A lone aspartate stands out on the helical face of the plasmid stabilization protein ParE from the Telluria group. It is the only acidic residue in a site made largely of alanines and other aliphatic side chains, with arginines around the edges. The binder here is a nanobody, numbered sequentially along its chain.

Target sequence: MRLLISRRAACDLDEIAGYIARHNLQRAASFVVELRQQCQALTRMPLAFRARSDVFPGLRICSYQRYLILYRAEGGAVHVLRIAHSARDLRALLQ

Starting nanobody: QVQLQESGGGLVQAGGSLRLSCAASGNTYIAIIMGWYRQAPGKEREFVAAITRGGETDYADSVKGRFTISRDNAKNTVYLQMNSLKPEDTAVYYCASYWLNYWGQGTQVTVSS

Backbone model:
């Protein structure tokens, strides 16, 4: 399957990287690599993670450390919709 | 396909300046964090500088105050302004994208005394 990062999720990545980089840019760099690896893994097992269709049709959620990768698998691709801290309100993120 | 294009290397006398460029092509998340590394003959590759898309920077101690990393987000291009160059700065300089976990082919910088 292909991996597609939405524009909104790309902005989320910029915000996360900047947040970490304010005190440890090298950790921000390694974390971005780790997140990329997690997103790539979704293309191999797209249905392995928790379904939350109650929040958004077809939504699935993969946890990585304190962050959630919000995605859908459709049309031969994994679509990453948002990447957000686990304390965030999922319904608010997807409006 | 190659997604990092380095340029700007060359020969310069000690005390001189050079500006290196690295253009990243593709999706914007490719250039979330970009950096420069260098490798002198017979030595291990070492970190020089890095910058986030938001402008946060980090530098190796050996280049602080002499080198400045910057970026033009509209062009997805990262620059390394190298001032007060020393013979010890002679190396192949590599551009890096941390999202791609990939290095460019490098550009040679030679500083003569």

That aspartate, Asp14, forms a salt bridge with the binder's Arg53 in CDR2. Nearby, binder Thr52, Glu56 and Asp58 rest on target Gly18, Ala21 and Leu25. CDR1 contributes Tyr29, Ile32 and Ile33, while CDR3 contributes Tyr98 and Trp99. All structures are computed, and computation, not measurement, judges whether a mutation helps, harms or preserves binding.

## Variant 1: I33V/Y98D

With I33V/Y98D on the binder, predicted binding falls far below that of the starting design. Originally, Ile33 covers target Ala17, Ala28 and Ala29, and Tyr98 also leans on Ala29. The variant cannot be placed reliably on the target. Shortening one side chain and charging the other probably suits this nonpolar patch poorly, though their effects cannot be separated.

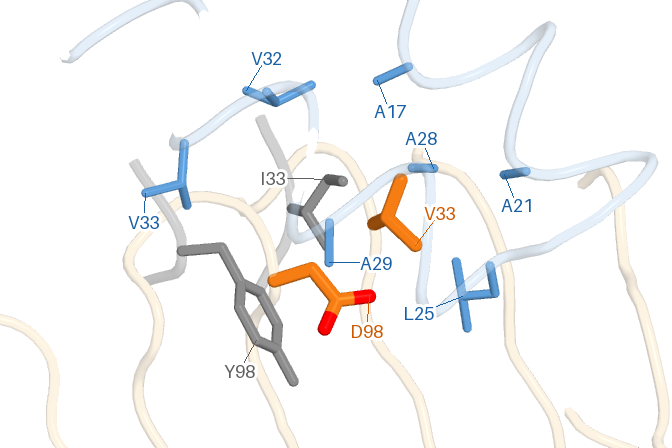
I33V/Y98D near target Ala17, Ala28 and Ala29, with old side chains in gray, new ones in orange and target residues in blue. In every panel, a dashed line is a polar contact in that particular model; the description keeps to bonds found in a majority of the models.

## Variant 2: I30L/E56N

In the I30L/E56N variant, predicted recognition of the target is better. In CDR1, Ile30 has no stable contact, whereas Leu30 reaches Ile5 on the target's strand. In CDR2, Asn56 keeps the contact with target Ala21 but gives up Gly18. Either the added hydrophobic contact or the removal of a charge could be responsible. Both mutations carry forward.

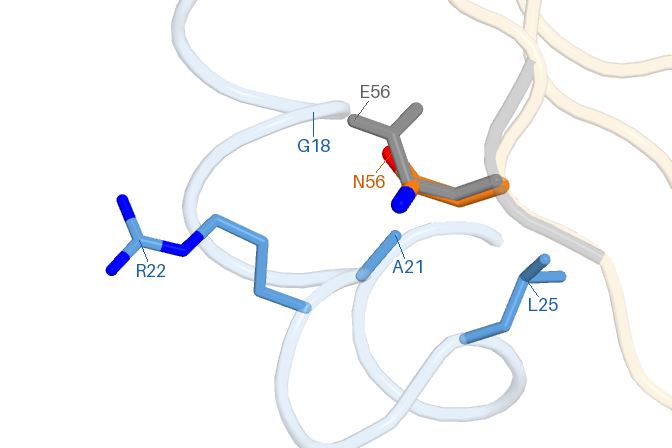
E56N beside target Gly18, Ala21, Arg22 and Leu25.

## Variant 3: W99F

W99F is predicted to weaken binding greatly relative to the best design so far. In that design, Trp99 spreads over target Ile5, Leu13, Val32, Leu35 and Arg36, and makes a backbone hydrogen bond with Arg36. With phenylalanine, no dependable complex emerges. The smaller ring may be insufficient in this background, but there are no new contacts to test that idea.

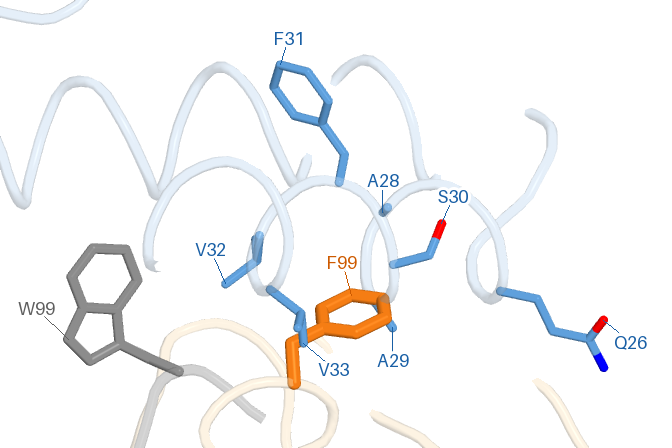
W99F laid onto the earlier design's pose, with target residues including Ala29, Val32 and Val33.

## Variant 4: L30N/Y98N

In the L30N/Y98N variant, the modelled interaction is much weakened. The binder's Leu30 and Tyr98 normally lie against target Ile5 and Ala29, and with asparagines in their place the binding geometry is uncertain. Small amides are plausibly poor partners for side chains that offer no hydrogen bonds.

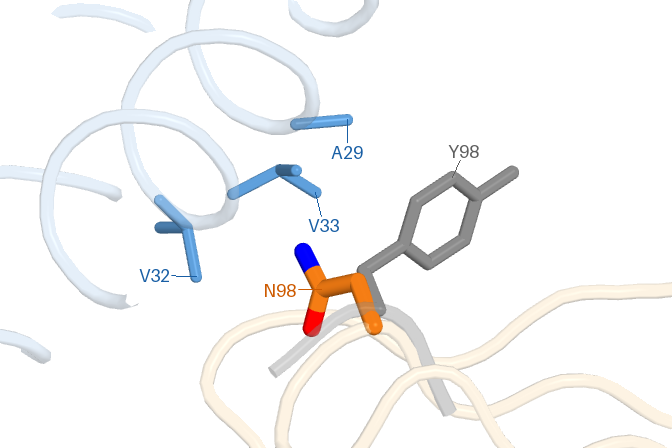
Y98N laid onto the earlier design's pose, near target Ala29, Val32 and Val33.

## Variant 5: I33L/I51K

The predicted grip of the I33L/I51K variant loosens sharply. Leucine changes the branching of the residue covering target Ala17, Ala28 and Ala29, while lysine replaces an isoleucine that only grazes target Leu25. No trustworthy arrangement results. Position 51 usually points into a nanobody's core, so a charge there might also disturb the fold.

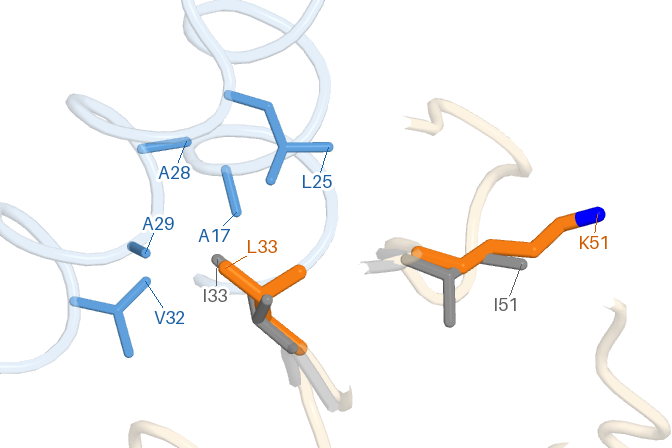
I33L/I51K with target Ala17, Leu25, Ala28, Ala29 and Val32.

## Variant 6: L30G

Predicted affinity following L30G decreases against the best design so far. Glycine gives up the leucine's contact with target Ile5. The neighboring Tyr29 also loses its hydrogen bond to the Ile5 backbone and its contact with target Arg7. This suggests that Leu30 both touches the target and steadies CDR1.

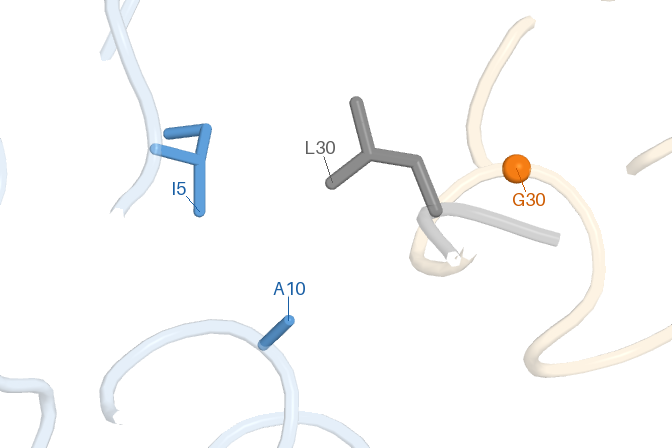
L30G near target Ile5 and Ala10.

## Variant 7: L100D

With L100D on the binder, computed binding goes up. This CDR3 position only brushes target Arg36, as either leucine or aspartate, while binder Leu30 gains a contact with target Ala10. A negative charge near the arginine may be favorable, but no salt bridge appears, so the contacts explain the gain only partly. Asp100 joins Leu30 and Asn56 in the best design so far.

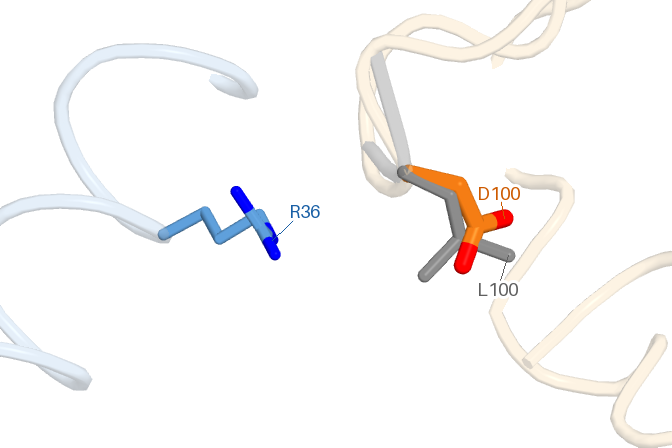
L100D beside target Arg36.

## Variant 8: A50R/R53Y

In the A50R/R53Y variant, predicted recognition is far poorer. Tyrosine cannot reproduce the salt bridge from Arg53 to target Asp14, and a long, charged arginine replaces an alanine that just skims target Leu25. The model settles on no clear placement, and either the lost charge pair or crowding could be the cause.

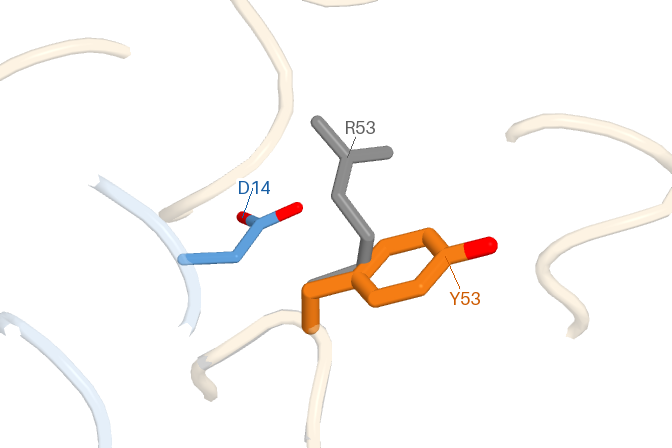
R53Y laid onto the earlier design's pose, beside target Asp14.

## Variant 9: W99F

W99F, now in the design carrying Asp100, leaves predicted binding about unchanged. Phe99 meets target Ile5, Leu13, Val32 and Arg36 as tryptophan does, although the backbone hydrogen bond disappears and binder Leu30 loses target Ala10. The contrast with variant 3 suggests that tolerance for the smaller ring depends on its neighbor at position 100. Trp99 stays in the best design so far.

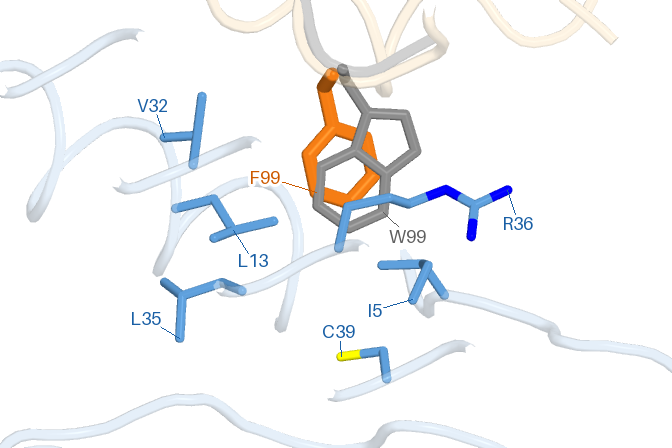
W99F among target Ile5, Leu13, Val32 and Arg36.

## Variant 10: I33L/A50N

In the I33L/A50N variant, the computed interaction is greatly weakened. Ile33 reaches target Ala17, Ala28, Ala29 and Val32, but Leu33 retains only Ala29. Asn50 now presses on target Leu25, while binder Thr52 loses that residue, Leu30 loses Ala10, and the salt bridge to Asp14 breaks. Trp99 picks up target Leu35 and Cys39, evidently without compensating. The pattern suggests that the pair shifts the binder out of its close fit.

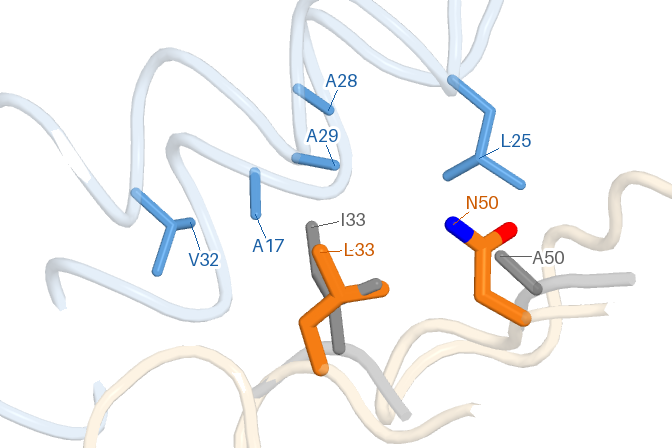
I33L/A50N with target Ala17, Leu25, Ala28, Ala29 and Val32.

## Variant 11: I32L/R53Q

The modelled grip of the I32L/R53Q variant loosens considerably. Leu32 keeps the isoleucine's contacts with target Leu13 and Asp14. Gln53 still touches Asp14 but, being neutral, forms no salt bridge, and binder Leu30 slips off target Ala10. The missing charge pair is the likeliest explanation, though I32L may contribute.

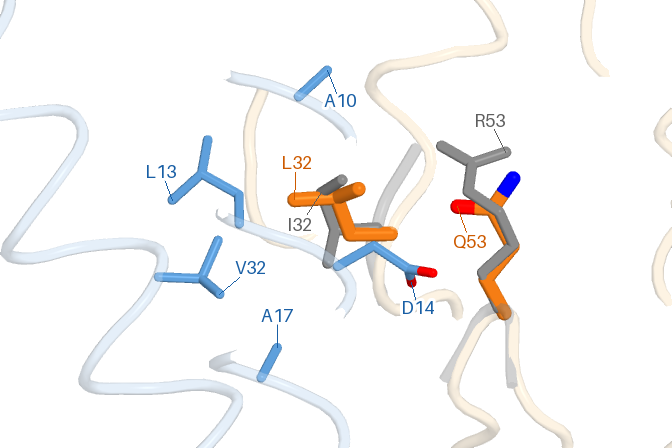
I32L/R53Q near target Leu13, Asp14 and Ala17.

## Variant 12: Y29L/W99M

Expected affinity following Y29L/W99M decreases steeply. Tyr29 hydrogen-bonds to the backbone of target Ile5 and lies along Arg7 and Ala10, while Trp99 covers the patch around target Leu13 and Val32. Leucine has no hydroxyl and methionine no flat ring, which may be why the variant finds no convincing position.

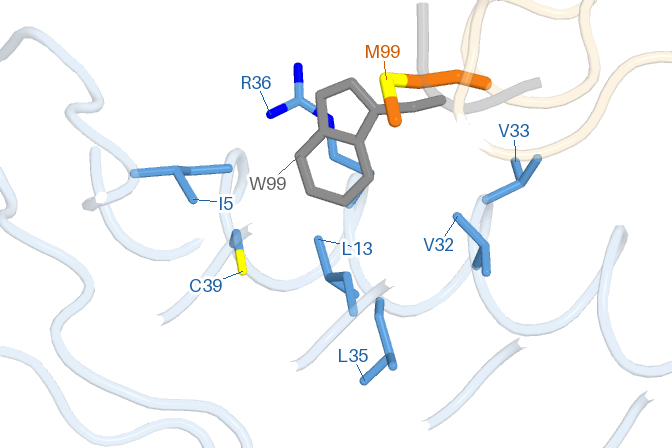
W99M among target Ile5, Leu13, Val32 and Arg36.

## Variant 13: L30R/D58T

With L30R/D58T on the binder, predicted binding is far down. Arginine puts a charge where Leu30 meets the nonpolar target residues Ile5 and Ala10. Threonine shortens the reach of Asp58, which rests on target Leu25 and hydrogen-bonds to Gln26. Either could be damaging, and the modelled complex is too uncertain to say which.

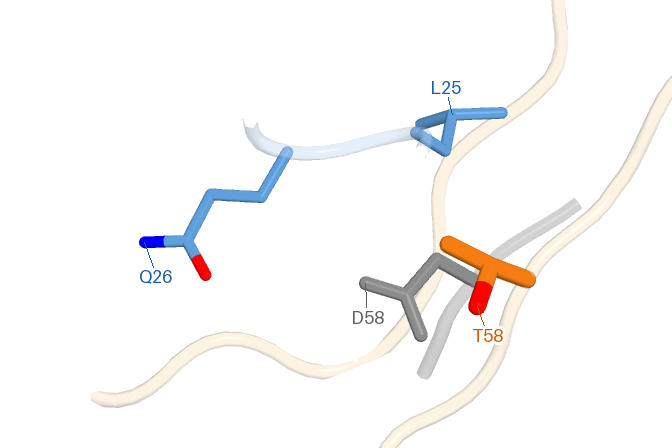
D58T beside target Leu25 and Gln26.

## Variant 14: R53P/N56V

In the R53P/N56V variant, computed recognition is much poorer. Proline removes the charge facing target Asp14 and constrains the CDR2 backbone, while valine replaces the asparagine against target Ala21. No reliable binding mode is found. Proline seems the more disruptive change, but neither is tested alone.

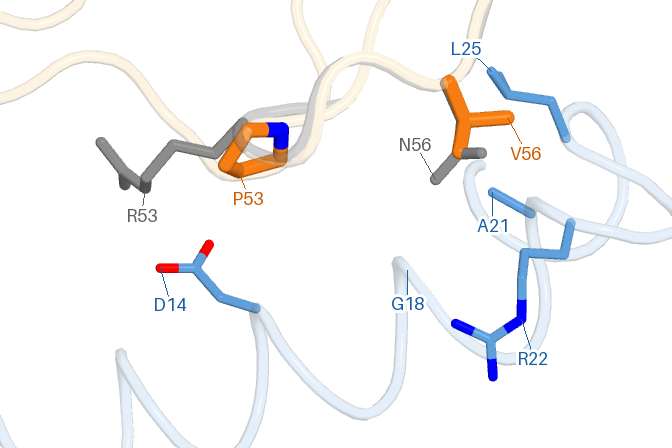
R53P/N56V laid onto the earlier design's pose, near target Asp14, Gly18 and Ala21.

## Variant 15: A31L/W99F

A31L/W99F is predicted to strengthen binding. Phe99 again keeps target Ile5, Leu13, Val32 and Arg36 without the backbone hydrogen bond. Since W99F alone is about neutral in this background, the gain points to Leu31, at least alongside Phe99. Neither alanine nor leucine at position 31 consistently touches the target, so the contacts do not explain it, though an effect on CDR1 shape is possible. Both mutations carry forward.

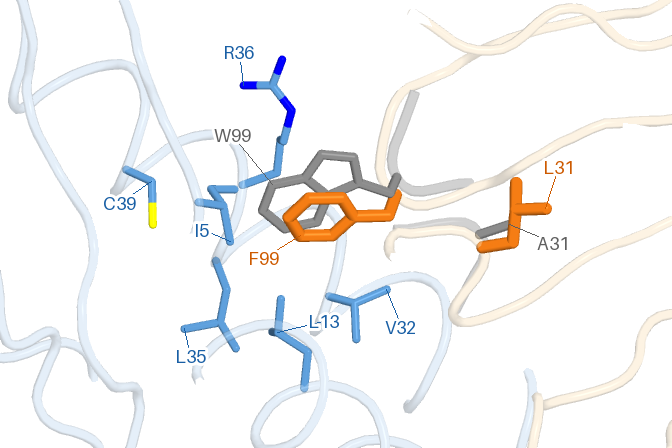
A31L/W99F with target Ile5, Leu13, Val32 and Arg36.

## Variant 16: R53K/F99E

In the R53K/F99E variant, the predicted interaction is severely weakened. Lys53 preserves the salt bridge to target Asp14, but Glu99 holds only Val32 and Arg36, abandoning Ile5 and Leu13. Binder Ile33 also loses target Ala17. Target Arg36 gains a salt bridge with Asp100 and a backbone hydrogen bond with Leu30, yet these apparently cannot offset placing a charge on the hydrophobic patch.

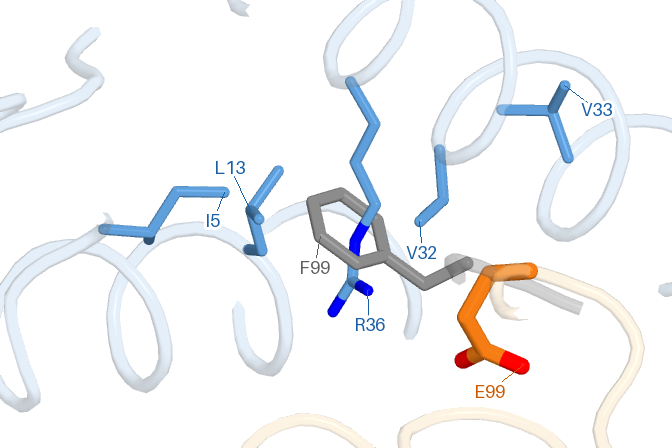
F99E near target Ile5, Leu13, Val32 and Arg36.

## What this target wants from a binder

The best design overall is variant 15, which carries I30L/A31L/E56N/W99F/L100D. It is predicted to bind far better than the starting nanobody, with a confidently modelled interface.

Final nanobody: QVQLQESGGGLVQAGGSLRLSCAASGNTYLLIIMGWYRQAPGKEREFVAAITRGGNTDYADSVKGRFTISRDNAKNTVYLQMNSLKPEDTAVYYCASYFDNYWGQGTQVTVSS

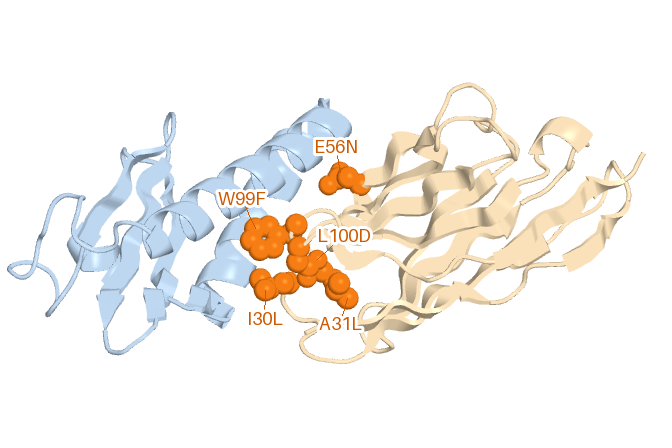
The final complex, with the target in pale blue, the binder in pale orange and side chains that differ from the start as orange spheres.

The predictions favor close nonpolar coverage of the target. Binder position 99 suits an aromatic ring over target Ile5, Leu13 and Val32, with phenylalanine succeeding only in designs carrying Asp100. Position 30 suits leucine against target Ile5. Ile32 on target Leu13, and Ile33 and Tyr98 on the alanine patch, are worth keeping, although they were changed only in pairs.

Around this center, the favored designs keep a positive charge at position 53 for target Asp14, Tyr29 for the Ile5 backbone and Asp58 for Gln26. They also carry Asn56 against target Ala21, Asp100 near Arg36 and Leu31 outside the direct contacts.

The predictions argue against glycine at position 30 and, on the evidence of paired mutations, against polar or charged side chains at 30, 98 and 99, reshaping Ile33, enlarging Ala50 or neutralizing position 53. On this target, a new salt bridge appears to be a poor trade for lost hydrophobic packing.